# Reading a minibinder interface on septicolysin

The target is septicolysin, a bacterial protein; the sequence used here may cover only one domain. The site is a mostly helical surface formed by stretches near the two ends of this chain.

Target sequence: MKLAEALILRADCQKRMEQLRARLTRSAKVQEGEEPPENPQALIRELDAGVQELEDLIKKINKTNSLTTLEDGVTLSDALAKRDALALKRGIYNSLVDASALRRDRYSRSEVKFFSTIDVGELQTQMDRMSRQYRELDTKIQQANWNTELID

Starting binder, a helical design of 94 residues: SESSFEEMGEIMKRIFAILAENGPDDLKEYKSELQEIGVEVAEVLKEFIEEYAEAGIIEAKEFLLKLIKFFYNIGVLTKKQKEELRDFANEKFQ

A model of the two together, with the target as the first chain:
């Protein structure tokens, strides 16, 4: 299967395990003379099978990410971390630009003035660079996800 | 389906070739070429949305929404196409 399919199946399996937890807790005890909504032993067998499937997917995805190299010799695992770091840094820069916005108190009772401590123009230039780097890297990651076979 | 995954793989190769050949500063020169690919992308994404929604694989919705956003951010999908695909996904994955 393609790596992209394995990523989808892992997310689905994780969600099914969350739902199984809720189903099991509803069937964990009953009032005297009643039966649980579902057979808890059957649910536990379904859980055991689902956890095994999830473990197998996680192992194969992690192995594939670590053993797949992009054109520049960077592993897919390292590329994913680099993309996430770019997104984080750009997000913080954007928050800094927003926080540096100066407002005059229209009531004029305050004598305190505020100044921007940052060069907004330079920050925006850096944010534009990071956006381009993110898109270029994310394109390589997406191509790898859809063109890489999952390693057993 | 397996053919849908292969079709998306070929689309990704075509997009990567266009972007690698022309550099990051020339994107508007390739707008019409990227938007022709955008029609193919939109059809393949609709197939994935229908297949995974019918199969009850609900977590595929988030994956597909991120993929739609990716194609929009690189200029393959228009804003209108992005919104239509997002609305289609919301409808099918209720």

All structures and binding changes described here are computed predictions, not measurements. Each round mutates the running best, and its mutations carry forward only if the variant ranks higher.

## Round 1: Phe5Asn

The thing to know about Phe5Asn is that it weakens the predicted interaction. In binder helix 1, Phe5 lies against target Lys2, Ala4, Glu5 and Trp146. Asparagine keeps Lys2 and hydrogen-bonds to Glu5, but loses the other two. The new bond apparently cannot replace the nonpolar packing.

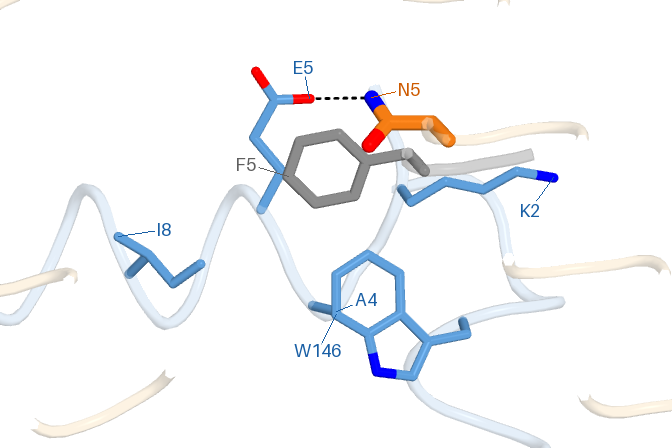
Phe5Asn, with the old side chain gray, the new one orange, and target residues including Lys2, Glu5 and Trp146 blue. Throughout, dashed lines are the polar contacts of just the one model drawn; the text goes by what most predictions agree on, which may be fewer bonds.

## Round 2: Phe5Glu/Ile58Gln

If the binder undergoes Phe5Glu/Ile58Gln, its complex is expected to form far less readily. The variant cannot be placed reliably, so its contacts are unknown. Glutamate may be repelled by target Glu5, while the replaced Ile58 only grazes target Asp12, but neither mutation is tested alone.

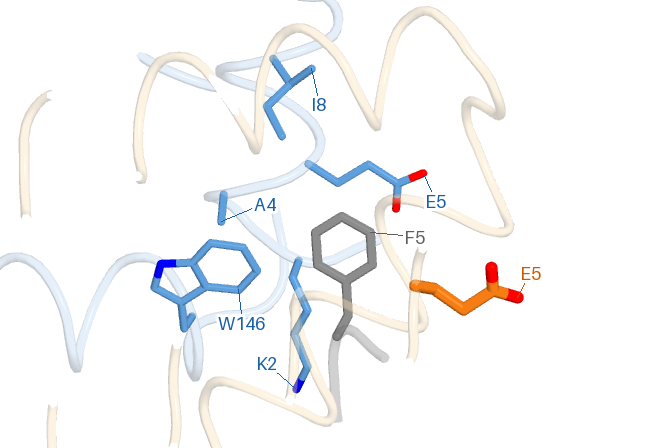
Phe5Glu laid onto the earlier pose, near target Lys2, Glu5 and Trp146.

## Round 3: Phe16Val

Bearing Phe16Val, the binder is predicted to bind more strongly. In helix 1, Phe16 touches target Glu71, Lys140 and Gln143; valine retains only Gln143. Lost contacts do not explain a gain, though a bulky ring may fit this polar patch awkwardly. This variant becomes the running best.

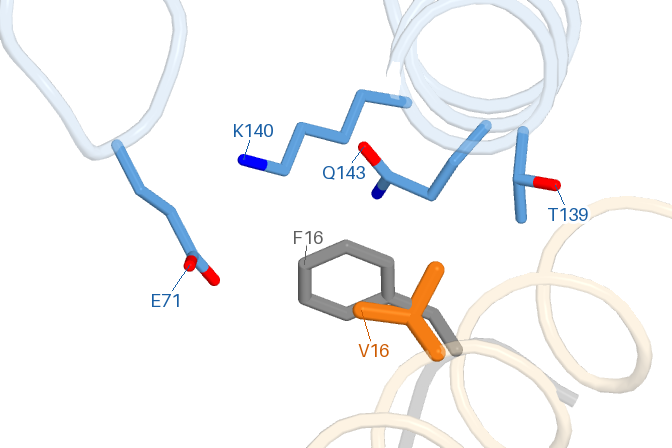
Phe16Val with target Glu71, Thr139, Lys140 and Gln143.

## Round 4: Leu19Val

Following Leu19Val, modelled binding is about as strong as before. Leucine in helix 1 rests on target Thr139, whereas the shorter valine only brushes Thr139 and nearby Glu136. That packing seems to contribute little, and Leu19 stays.

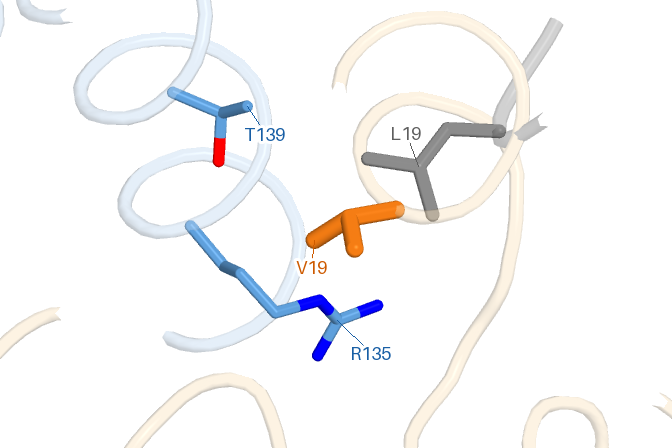
Leu19Val with target Arg135 and Thr139.

## Round 5: Ile57Asn

Ile57Asn greatly weakens the predicted interaction. Ile57, in a binder loop, leans against target Asp12; with asparagine, no dependable binding arrangement emerges. The branched hydrocarbon may help seat the loop in a way that a polar amide cannot.

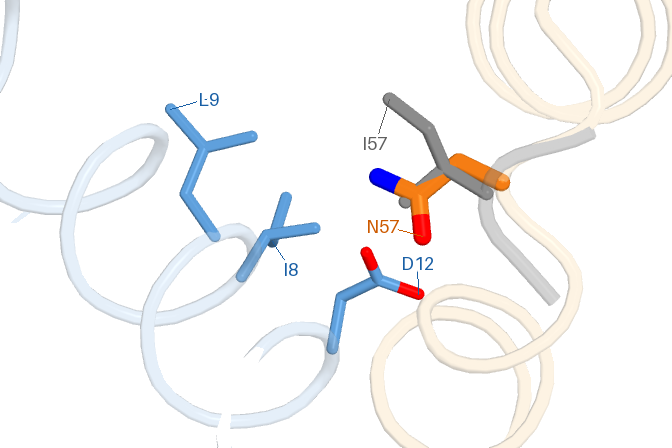
Ile57Asn laid onto the earlier pose, near target Ile8, Leu9 and Asp12.

## Round 6: Lys13Gly

If the binder undergoes Lys13Gly, the complex is expected to form much less readily. Lys13 contacts target Asn147, and the glycine variant's placement is uncertain. Glycine removes the side chain and tends to destabilize helices, so either lost packing or a looser helix 1 could be responsible.

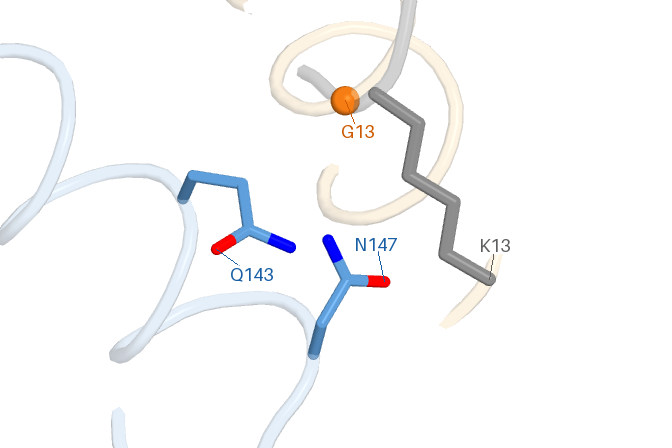
Lys13Gly laid onto the earlier pose, near target Gln143 and Asn147.

## Round 7: Leu19Tyr

Bearing Leu19Tyr, the binder has roughly unchanged predicted affinity. Tyrosine meets target Thr139 as leucine does, and binder Asp25 gains a salt bridge to target Arg132 without evident benefit. Position 19 appears tolerant of size, and the running best keeps leucine.

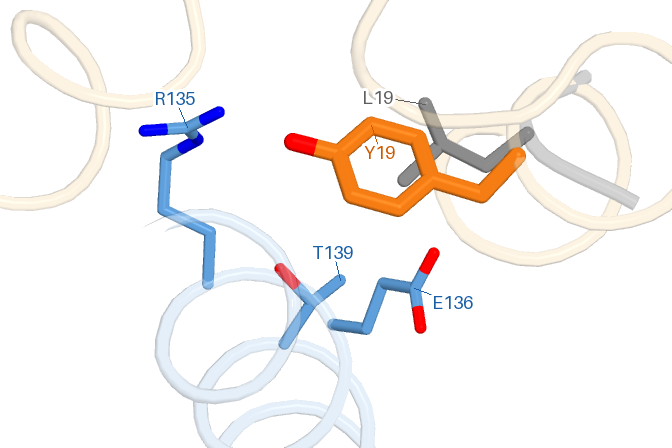
Leu19Tyr with target Arg135, Glu136 and Thr139.

## Round 8: Tyr52Met

Following Tyr52Met, the binder is predicted to bind far more weakly. Tyr52 in helix 3 covers target Ile8, but methionine finds no lasting contact. The binder shifts, separating its Phe5 from target Lys2 and its Leu19 from target Thr139. The rigid ring may brace the binder's orientation better than a flexible chain does.

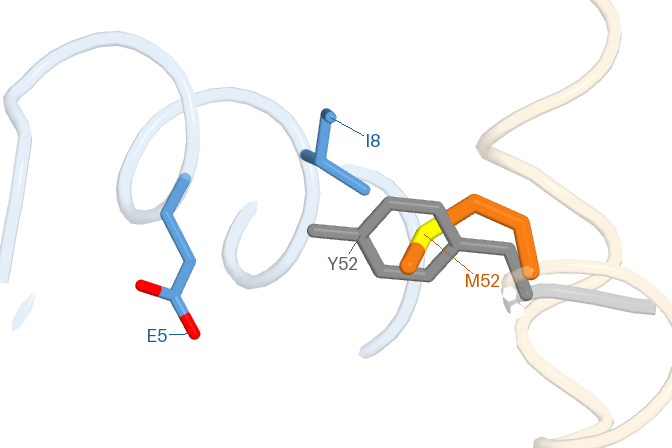
Tyr52Met with target Glu5 and Ile8.

## Round 9: Phe5Tyr/Phe63Asp

The thing to know about Phe5Tyr/Phe63Asp is that it weakens the modelled interaction. Tyr5 keeps target Lys2, Glu5 and Trp146 but loses Ala4. In helix 4, Phe63 presses against target Ile8 and Trp146, whereas aspartate merely skims Leu7, Ile8 and Ala11. Binder Glu59 also loses target Ala11. A charge facing this hydrophobic patch is a plausible cause, although the two effects are not separated.

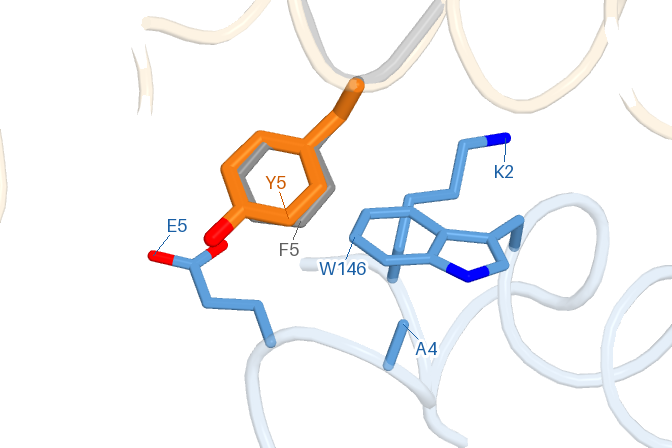
Phe5Tyr with target Lys2, Ala4, Glu5 and Trp146.

## Round 10: Phe5Val

If the binder undergoes Phe5Val, its complex is predicted to form more readily. Valine gives up target Ala4 but retains Lys2, Glu5 and, unlike asparagine, Trp146. A compact nonpolar group seems to suit this corner. Val5 joins Val16 in the running best.

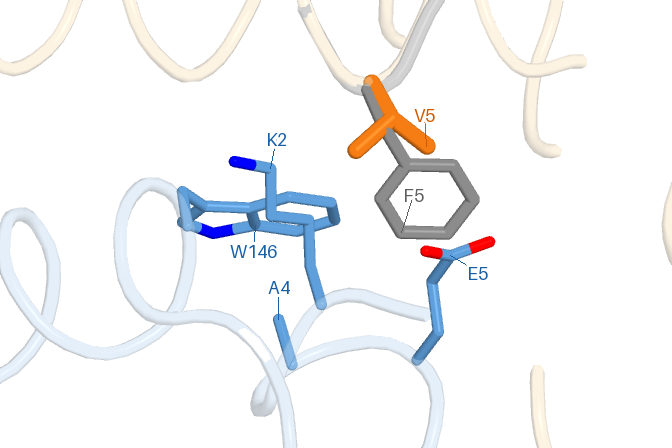
Phe5Val with target Lys2, Ala4, Glu5 and Trp146.

## Round 11: Glu59His/Ile68Ala

Bearing Glu59His/Ile68Ala, the binder is expected to bind more strongly. In helix 4, Glu59 touches target Ala11, Asp12 and Lys15. Histidine contacts target Asp12, Lys15 and Arg16, with a backbone hydrogen bond to Asp12 and a hydrogen bond to Gln19. Removing a negative charge beside Asp12 may also help. Binder position 68 has no persistent target contact before or after, though an indirect contribution remains possible.

Elsewhere, binder Lys13, Val16 and Ile57 gain target Gln143, Thr139 and Leu9, respectively, while binder Phe63 loses target Trp146. Both mutations carry forward.

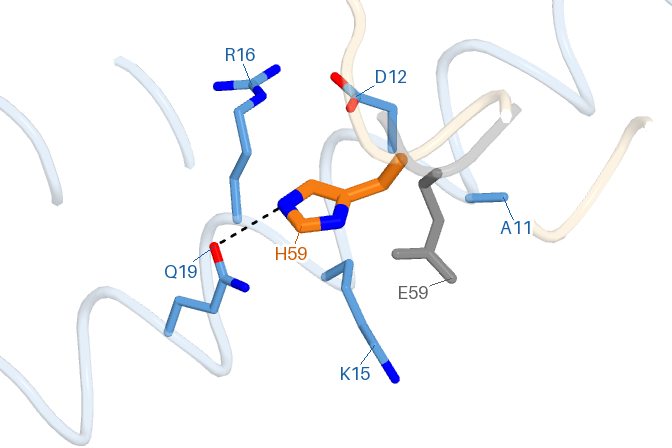
Glu59His with target Ala11, Asp12, Lys15, Arg16 and Gln19.

## Round 12: Met8Ile/His59Glu

Following Met8Ile/His59Glu, predicted binding is far weaker. Glutamate resumes its earlier contacts and lacks histidine's hydrogen bonds. Binder position 8 still touches target Trp146, and binder Phe48 gains target Ile8, but binder Met12 and Lys13 lose target Trp146 and Gln143, respectively. This fits a useful role for His59, although the branched isoleucine could also disturb helix 1.

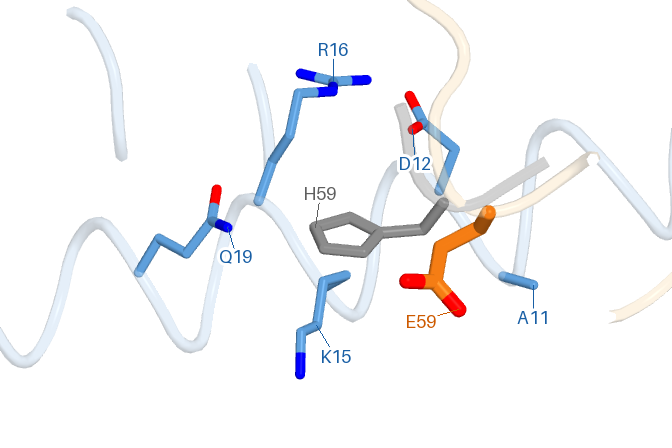
His59Glu with target Ala11, Asp12, Lys15, Arg16 and Gln19.

## Round 13: Met12Phe/Lys13Leu

Met12Phe/Lys13Leu sharply weakens the computed interaction. Met12 normally nestles among target Gln142, Gln143 and Trp146, with Lys13 against target Gln143 and Asn147. The mutated binder moves: Phe12 meets target Ile92, Leu13 grazes target Ser95, and Val5 leaves target Trp146. A rigid ring may not fit methionine's space, but the paired change leaves the cause uncertain.

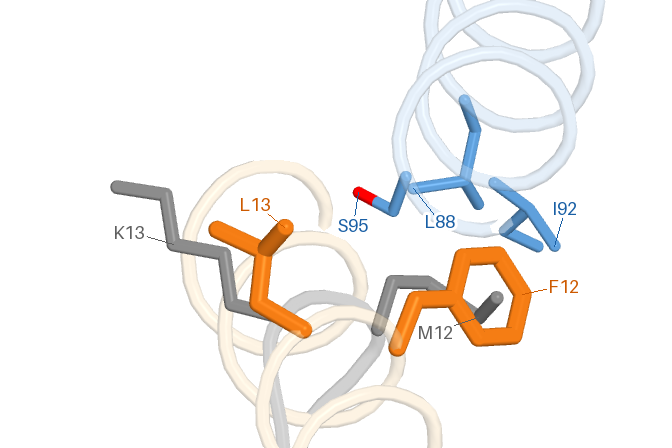
Met12Phe/Lys13Leu with the old binder laid onto the new pose, near target Leu88, Ile92 and Ser95.

## Round 14: Gly9Lys/Lys13Leu

If the binder undergoes Gly9Lys/Lys13Leu, the complex is expected to form less readily. Gly9 makes a backbone hydrogen bond to target Asn147. Lysine also bonds to Asn147 but brings a positive charge near target Lys2, while Leu13 keeps only target Gln143.

Binder Leu27 gains target Arg135, yet binder Met12, Val16 and Ile58 lose their respective links to target Trp146, Thr139 and Asp12. Repulsion and crowding at position 9 may contribute, as may losing Lys13.

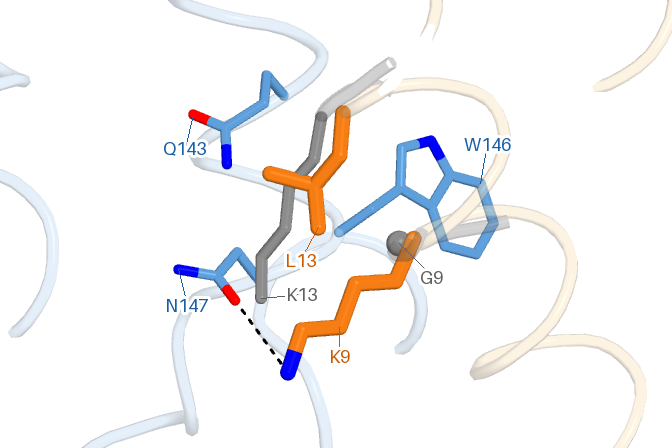
Gly9Lys/Lys13Leu with target Gln143, Trp146 and Asn147.

## Round 15: Tyr52Lys/Phe63Asp

Bearing Tyr52Lys/Phe63Asp, the binder is predicted to bind less strongly. Lysine loses tyrosine's hold on target Ile8, and aspartate scarcely reaches the target's Leu7 and Ile8, which Phe63 covers. Binder His59 adds packing against target Gln19, but Lys13 loses target Gln143 and Ile58 loses its backbone bond to target Asp12. Both mutations replace a ring with a charge, which probably suits this nonpolar patch poorly.

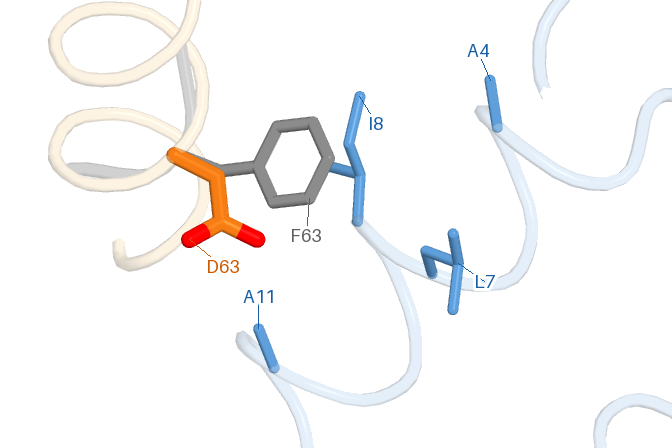
Phe63Asp with target Ala4, Leu7, Ile8 and Ala11.

## Round 16: Val16Met

Following Val16Met, computed binding is about as strong as before. Methionine keeps target Thr139 and Gln143 and reaches Lys140, while binder Lys13 and Ile58 lose the same links as in round 15. The gain and losses may cancel, and Val16 stays.

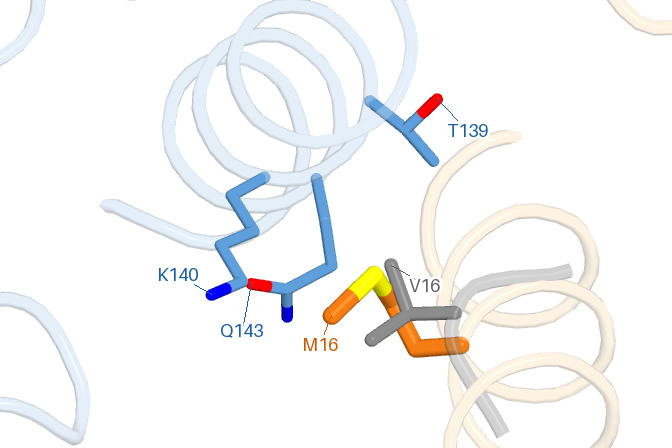
Val16Met with target Thr139, Lys140 and Gln143.

## Round 17: Phe70Ile/Asn73Asp

The thing to know about Phe70Ile/Asn73Asp is that it greatly weakens the predicted interaction. In helix 4, Phe70 spans target Asp138, Thr139 and Gln142, and Asn73 lightly touches target Arg135. Neither replacement holds a contact, the binder shifts, and His59 loses its hydrogen bond to target Gln19. Losing the broad ring is a likely cause, though the added charge may matter too.

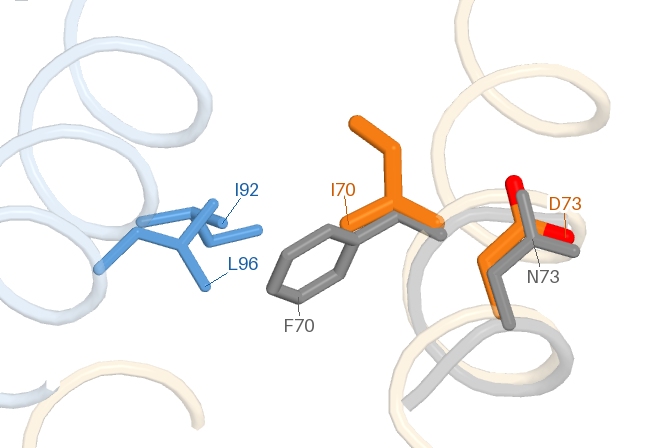
Phe70Ile/Asn73Asp with the old binder laid onto the new pose, near target Ile92 and Leu96.

## Round 18: His59Tyr/Phe70Glu

If the binder undergoes His59Tyr/Phe70Glu, its complex is expected to form far less readily. Its position is too uncertain to assign contacts. Tyrosine might disrupt histidine's hydrogen bonding, and glutamate might be repelled by target Asp138, but neither explanation is tested alone.

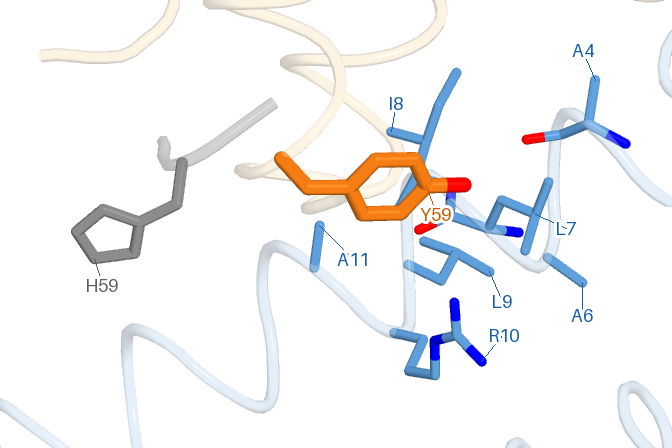
His59Tyr laid onto the earlier pose, with target residues including Leu7, Ile8 and Ala11.

## What the predictions favor

The best design overall comes from round 11. It carries Phe5Val/Phe16Val/Glu59His/Ile68Ala, ranks far above the start in predicted binding, and has a confidently modelled interface.

Final sequence: SESSVEEMGEIMKRIVAILAENGPDDLKEYKSELQEIGVEVAEVLKEFIEEYAEAGIIHAKEFLLKLAKFFYNIGVLTKKQKEELRDFANEKFQ

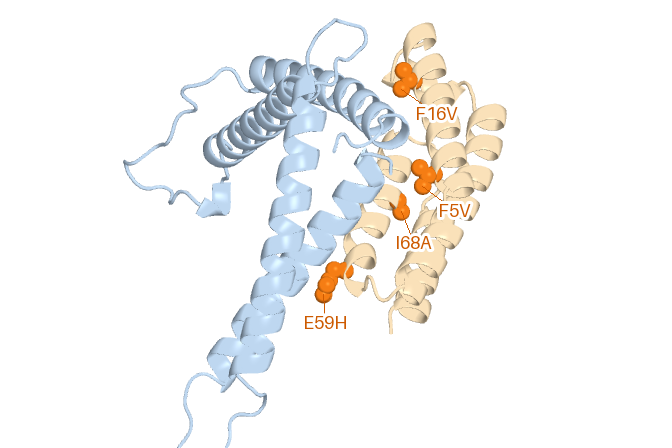
The whole final complex, with the target pale blue, the binder pale orange, and side chains that differ from the start as orange spheres.

The predictions favor a binder that covers the target's hydrophobic side chains. Binder Val5, Met8, Met12, Phe48 and Leu67 surround target Trp146, while the rings of binder Tyr52 and Phe63 cover target Ile8. Another binder ring, Phe70, lies across target Asp138, Thr139 and Gln142, and the nonpolar loop residue Ile57 meets target Leu9 and Asp12.

Polar contacts complete the modelled interface. Binder His59 hydrogen-bonds to target Asp12 and Gln19, binder Glu62 pairs with target Lys15, and the binder's small Gly9 and long Lys13 meet target Asn147. More bulk is not automatically useful: valine is favored over phenylalanine at binder positions 5 and 16, methionine does about as well as valine at 16, and position 19 accepts several sizes.

The predictions argue against asparagine at binder position 5 or 57, glycine at 13, and methionine at 52. Less certainly, because the evidence comes from paired mutations, they also discourage a ring at 12, lysine at 9, glutamate at 5 or 59, and giving up the rings at 63 and 70.